Client: The target is glutathione S-transferase kappa from Strongyloidea: MTSFRPMHGLHSRWVFLILRNQDNFTSNLPIQSLLRYENVWPIKVNLKPFSLRGVMQESGNRPPGFVPAKSMYMLKDLERNNAYWNMKLKPPKSFMKWIKTKSSDNAMKLLLVVQKEQPEKLESVSREFWKRIWTRGEPIFEREDFEQVLLASGVSNTAHYIDKIADAAVEHELQKNTSDAIDSGAFGAPWIVVHKNGEEHAFFGSDRLHLIGHLLGQRFHGGLSYFSKL

The starting design is a 79-residue minibinder: DDDDDERDKEKEFFRQLRDLVEKFIGEDDDDVDDDEFVEQVEEIAEDTGVSDYYSKDMVGIVANMMFAEYYAAKDAKNR

Folding the sequences together gives this model.
């Protein structure tokens, strides 16, 4: 018996949206697209902040920049995506310093606190982090950064959320989400896990939405996802 | 023709960029000079002619991504 009982009965409870704060400026597009498809497809999108560094280390994934042909393609691809999506990408001013000395883990922990206490703000806070680093070249690592992100997202009482970054429960949840991503086969971001009929189906990257639609037996409406981003 | 010329310029740009990235990867964390890195990336883009085809911002983002990739590889090797 196919699942007529739940109109959302594809049971796609586990859609892992992975924030790539430093390495994948296009990762925000699948987040926005899937959230809009909650109104079109019988799905529920669960955003799960995790440690990208943890996933890369455990999977043994190598960055793509070691292959010259891939780097040349990436420059063209970046120019096309930036123009098509009107992304307004800017290089961060202190990028080497940030790569050597900073981690996005505390930003991910802040998202976990927001997810628990004001889940309706999770998408906007996540998007503000992305815009901050990739369109304005601004940092996302310290308390002052978190204050600005929360305020720009309409979240007041910022100290309440930021102070909870240090909670052991938040660290544990980050580690658990990271382990769950690794166990599902993750080697990078964005990583999307679709639960259908008791099975897990994983997808990597920003350009798999039509395949997810096919898996779910749902019509992919490209226009919904492409015209309302950023 | 123009497509071949652009490819040749991109190849030389990435060859020089790789050398620059490896130089900066080899420096101590305390000696990081982002301004110098940015200036030299822009100089390489001008000298190779890649700046005729791509904006300064996109060139800078690609350079940053290459640095992050090479640094991650160095960090993994040192573990």
């Amino acid at each position: 018996m196919t699942s007529f009982r739940p109109m959302h009965g594809l049971h796609s409870r586990w859609v892992f949206l992975i924030l790539r704060n430093q390495d994948n400026f296009t990762s925000n597009l699948p987040i926005q697209s899937l959230l809009r498809y909650e109104n079109v497809w019988p799905i529920k999108v669960n955003l799960k902040p995790f440690s990208l560094r943890g996933v890369m280390q455990e999977s043994g994934n190598r960055p793509p920049g070691f292959v010259p042909a891939k780097s040349m393609y990436m420059l063209k691809d970046l120019e096309r995506n930036n123009a098509y999506w009107n992304m307004k990408l800017k290089p961060p001013k202190s990028f080497m310093k940030w790569i050597k000395t900073k981690s996005s883990d505390n930003a991910m922990k802040l998202l976990l606190v927001v997810q628990k206490e004001q889940p309706e703000k999770l998408e906007s806070v996540s998007r503000e982090f992305w815009k901050r680093i990739w369109t304005r070249g601004e940092p996302i690592f310290e308390r002052e950064d978190f204050e600005q992100v929360l305020l720009a997202s309409g979240v007041s009482n910022t100290a309440h959320y930021i102070d909870k970054i240090a909670d052991a429960a938040v660290e544990h949840e980050l580690q658990k989400n990271t382990s769950d991503a690794i166990d599902s086969g993750a080697f990078g971001a964005p990583w999307i896990v679709v639960h259908k009929n008791g099975e897990e189906h994983a997808f990597f990257g920003s350009d798999r939405l039509h395949l997810i639609g096919h898996l779910l037996g749902q019509r992919f409406h490209g226009g919904l996802s492409y015209f309302s981003k950023l | 023709d123009d497509d071949d010329d652009e490819r040749d310029k991109e190849k030389e740009f990435f060859r020089q960029l790789r050398d620059l990235v490896e130089k900066f990867i080899g420096e101590d964390d305390d000696d990081v000079d982002d301004d110098e890195f940015v200036e030299q990336v822009e100089e390489i883009a001008e000298d190779t002619g890649v700046s005729d085809y791509y904006s300064k911002d996109m060139v800078g983002i690609v350079a940053n991504m290459m640095f992050a990739e090479y640094y991650a590889a160095k960090d993994a090797k040192n573990r």

Where does it sit?

Consultant: The binder's third helix lies along a largely hydrophobic surface that includes target L75, L78, L89, F95 and I99. Its first helix meets target M72 and K76, and its second meets the stretch from S94 to K97. All structures and effects here are computed, not measured by experiment. Each mutant is compared with the template, the best design so far.

Client: What does D28S/I61A do? Loop residue D28 grazes target K100, while I61, in the third helix, rests against target F25, L78 and L89 through P91.

Consultant: It is predicted to weaken binding. S28 has no lasting contact, and A61 only skims the patch. Lost hydrophobic packing is a plausible cause, though the mutations are not separated.

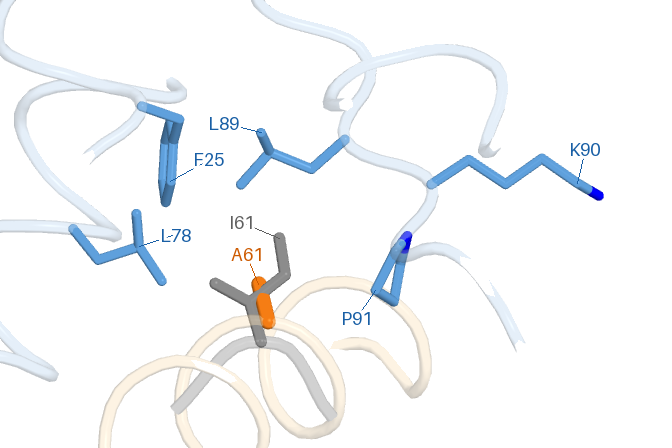
I61A near target F25, L78, L89, K90 and P91, with the old side chain gray, the new one orange and the target's residues blue. Only one of the repeated predictions is pictured each time, with dashes for its possible hydrogen bonds; some don't hold up in repeat predictions, and the text doesn't count them.

Client: And E6G/M65Q? E6, in the first helix, forms a salt bridge with target K76, and M65, in the third, touches target F25.

Consultant: Predicted binding is unchanged. The salt bridge goes, while Q65 meets target M74 and hydrogen-bonds to the Q22 backbone. Losses and gains may cancel.

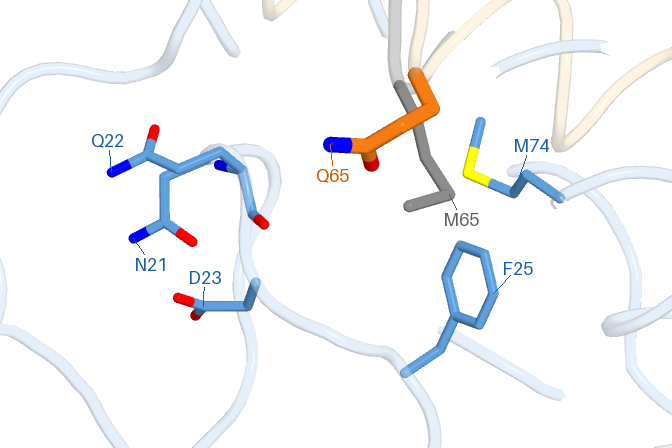
M65Q with target N21, Q22, D23, F25 and M74.

Client: What about Y54W/N64H? Loop residue Y54 lies against target L75, K76 and E79, hydrogen-bonding to K76. N64, in the third helix, touches target F95.

Consultant: This mutant is predicted to bind much more weakly. W54 retains only L75, H64 touches target P92 and F95, and binder E6 loses its salt bridge. Removing the tyrosine hydroxyl may hurt, but either mutation could be responsible.

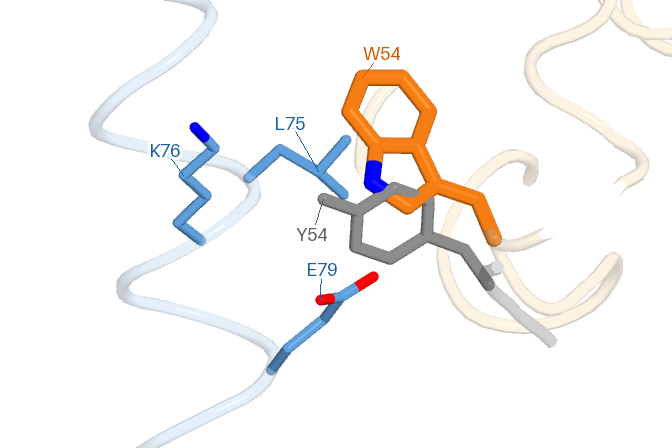
Y54W with target L75, K76 and E79.

Client: What if that same N64, beside target F95, changes alone, as N64Q?

Consultant: Predicted binding is improved, and this becomes the template. Q64 keeps F95, adds target P91 and hydrogen-bonds to the P92 backbone. The extra methylene probably brings the amide within reach.

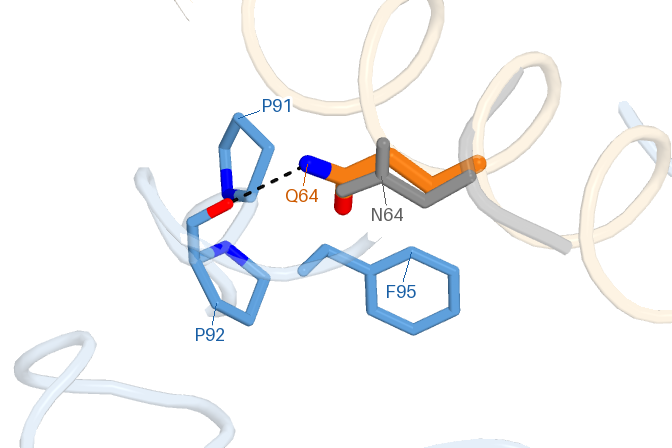
N64Q with target P91, P92 and F95.

Client: How does D34E fare? D34, in the second helix, touches target K93, S94 and M96 and hydrogen-bonds to the backbone of F95, M96 and K97.

Consultant: It is expected to be a weaker binder. E34 keeps the bonds to F95 and M96 but loses the one to K97. The shorter aspartate seems better placed to accept bonds from these backbone amides.

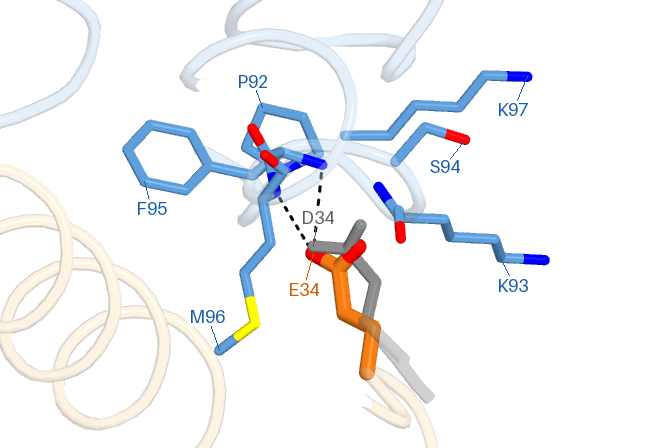
D34E with target residues P92 through K97.

Client: And Y70F? In this template, third-helix Y70 has no consistent partner.

Consultant: The score rates it level with the template. F70 reaches target G65 and F66, but the hydroxyl seems to matter little here.

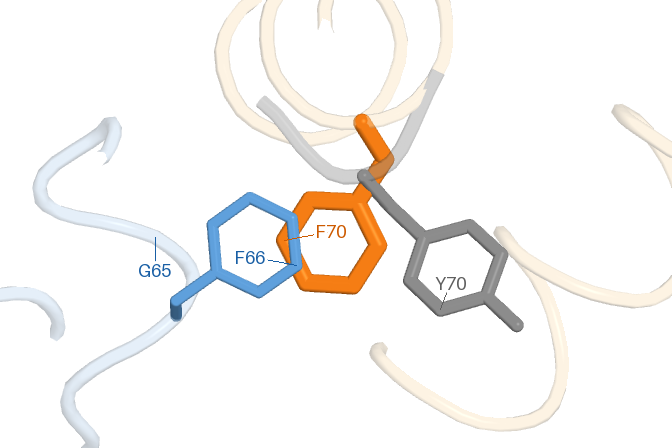
Y70F with target G65 and F66.

Client: What of I61N? I61 now sits against target L78, L89, K90 and P91.

Consultant: Predicted binding is greatly reduced, and no reliable bound arrangement emerges, so new contacts cannot be described. A polar amide is probably costly to bury among leucines and proline. Together with the alanine mutant, this suggests a need for hydrophobic bulk.

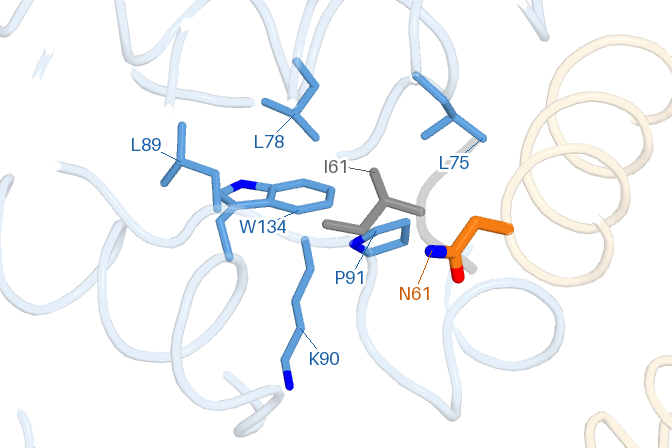
I61N with target L75, L78, L89, K90, P91 and W134.

Client: And M66L, where the third-helix methionine touches target F66?

Consultant: Predicted binding stays about the same. L66 touches target G65 instead, apparently an even trade between hydrophobic side chains.

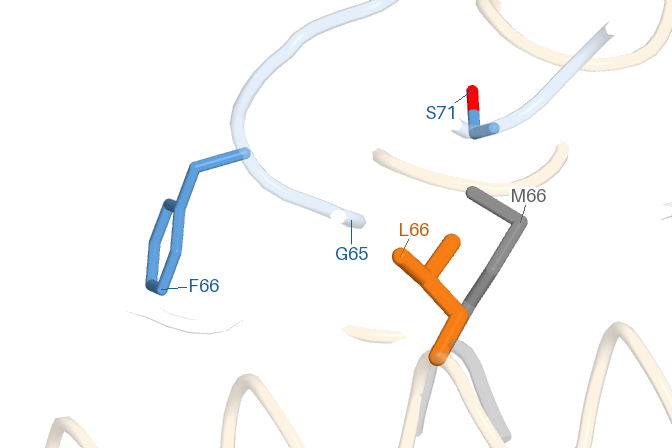
M66L with target G65, F66 and S71.

Client: What does D29F do? This loop aspartate now only brushes target K100.

Consultant: The mutant is inferior by the score. F29 also just brushes K100, and binder V32 loses touch with that lysine. These small shifts do not clearly explain the result.

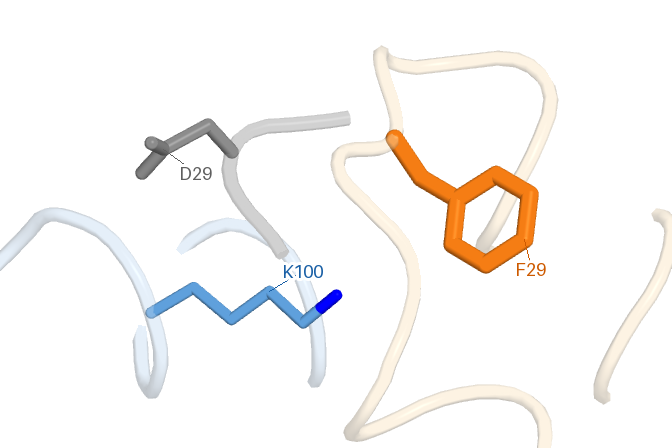
D29F near target K100, with the old binder overlaid on the new pose.

Client: How about E69Q? E69, in the third helix, lies against target P63 and P64.

Consultant: It leaves predicted binding unchanged. Q69 keeps P64, and the charge appears dispensable beside these prolines.

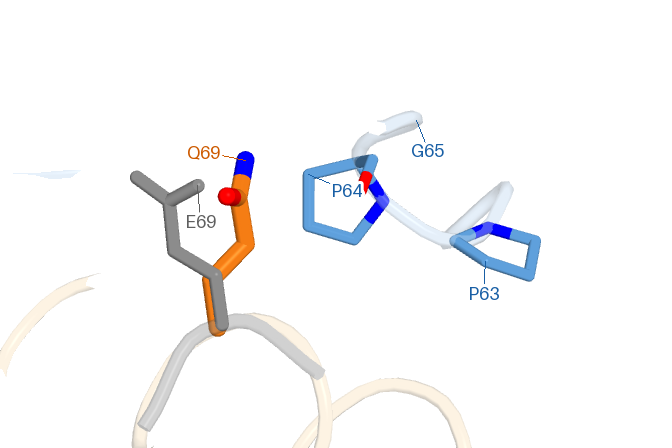
E69Q with target P63, P64 and G65.

Client: And A68Q? Its neighbor in the helix, A68, nestles against target F95 and I99.

Consultant: That is predicted to bind more weakly. Q68 touches the same residues, so the contacts alone give no reason. A longer, polar side chain may fit poorly in a tight hydrophobic space.

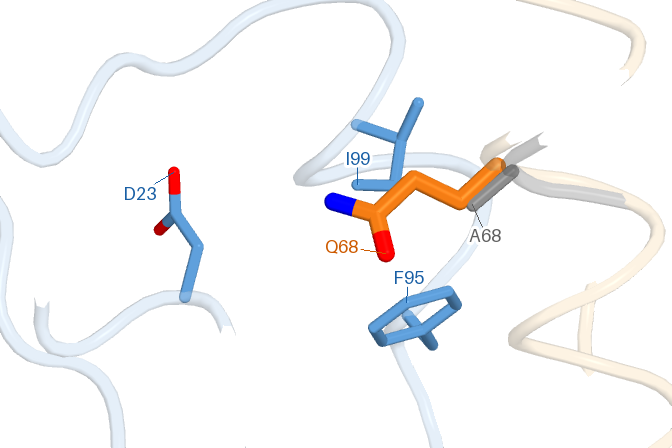
A68Q with target D23, F95 and I99.

Client: What about R79T? The binder's C-terminal arginine touches target Q57.

Consultant: Predicted binding is essentially the same. T79 has no stable contact, which suggests that the tail contributes little.

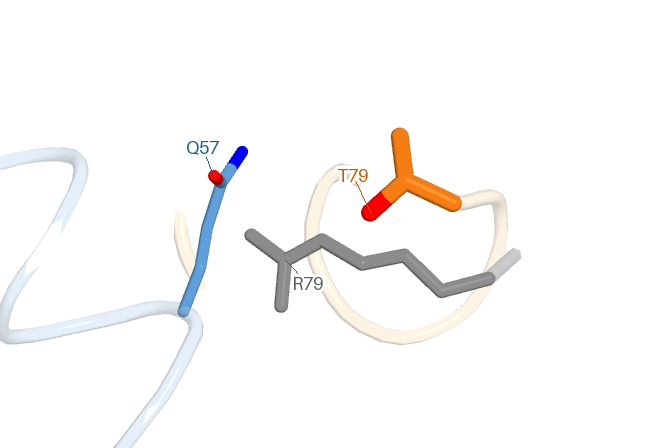
R79T with target Q57.

Client: And D29A/Y70F? Again, D29 brushes target K100 and Y70 has no regular partner.

Consultant: It is expected to bind about as well as the template. A29 meets K100, F70 meets target F66, and binder F24, I25 and E27 gain backbone hydrogen bonds to K100. V32 loses K100 here too, so that loss alone is unlikely to explain D29F.

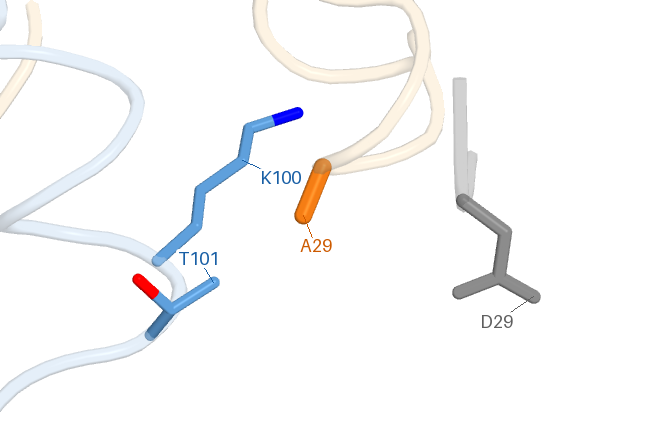
D29A near target K100 and T101, with the old binder overlaid on the new pose.

Client: How does D33N/M66L compare? Loop residue D33 grazes target M96, and M66 touches target F66.

Consultant: There is no real change in predicted binding. N33 still grazes M96, and L66 again shifts to target G65. Both positions seem tolerant of similar side chains.

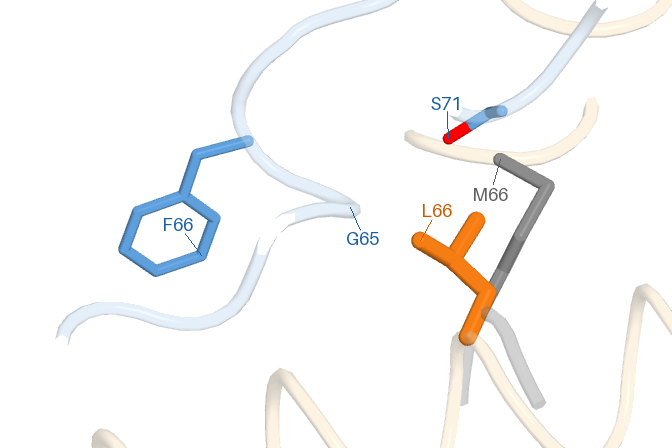
M66L with target G65, F66 and S71.

Client: What about F14Y? F14, in the first helix, rests on target S71, M72 and L75.

Consultant: It is predicted to strengthen binding and becomes the template. Y14 keeps S71 and M72, trades L75 for target V67 and P68, and hydrogen-bonds to the G65 backbone. The hydroxyl probably adds a polar anchor while the ring still packs.

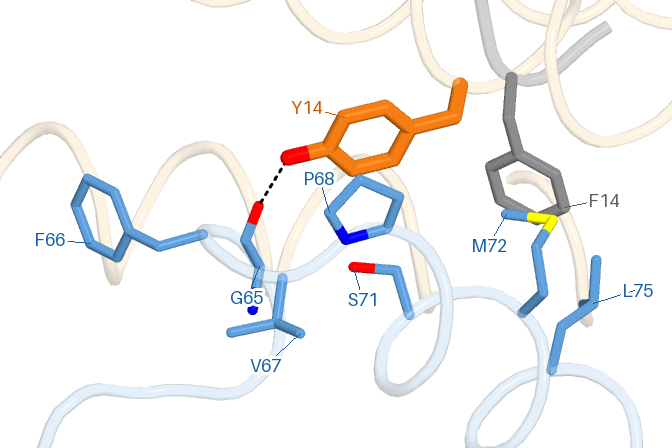
F14Y with target G65 through P68, S71, M72 and L75.

Client: And V62H/A72Y, both in the third helix? V62 touches target M74 and L75, while A72 has no persistent contact.

Consultant: The mutant is predicted to bind more tightly, so both mutations are kept. H62 retains L75 and hydrogen-bonds to target S71. Y72 lies against target R53 and I99 and hydrogen-bonds to R20 and R53. Both larger side chains combine packing with polar bonds, which likely helps, but their shares cannot be separated.

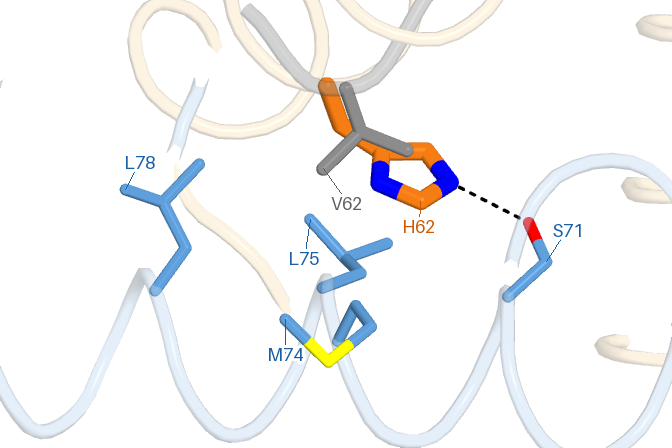
V62H with target S71, M74, L75 and L78.

Client: Which design is best overall?

Consultant: The one carrying F14Y/V62H/N64Q/A72Y, which is expected to be a much stronger binder than the starting design: DDDDDERDKEKEFYRQLRDLVEKFIGEDDDDVDDDEFVEQVEEIAEDTGVSDYYSKDMVGIHAQMMFAEYYYAKDAKNR

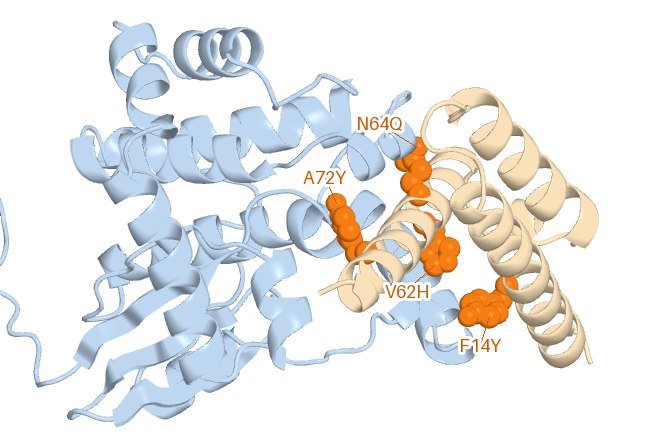
The final complex, with the target pale blue, the binder pale orange and side chains that differ from the start as orange spheres.

Client: So what does this target want?

Consultant: The predictions favor a hydrophobic center along the third helix, with isoleucine at binder position 61 against target L78, L89 and P91, and a small alanine at 68 against target F95 and I99. Around it, they favor hydrogen bonds to the target's backbone, from Y14 to G65, from Q64 to P92, and from the short D34 to F95, M96 and K97. Binder H62 and Y72 are favored as a pair, reaching target S71, R20 and R53. Y54 looks worth keeping beside target K76, though it changes only in a double mutant.

Binder positions 33, 66, 69, 70 and 79 tolerate the replacements tried. The predictions argue against a polar or much smaller residue at 61, glutamine at 68, a longer acid at 34, phenylalanine at 29, and the Y54W/N64H combination.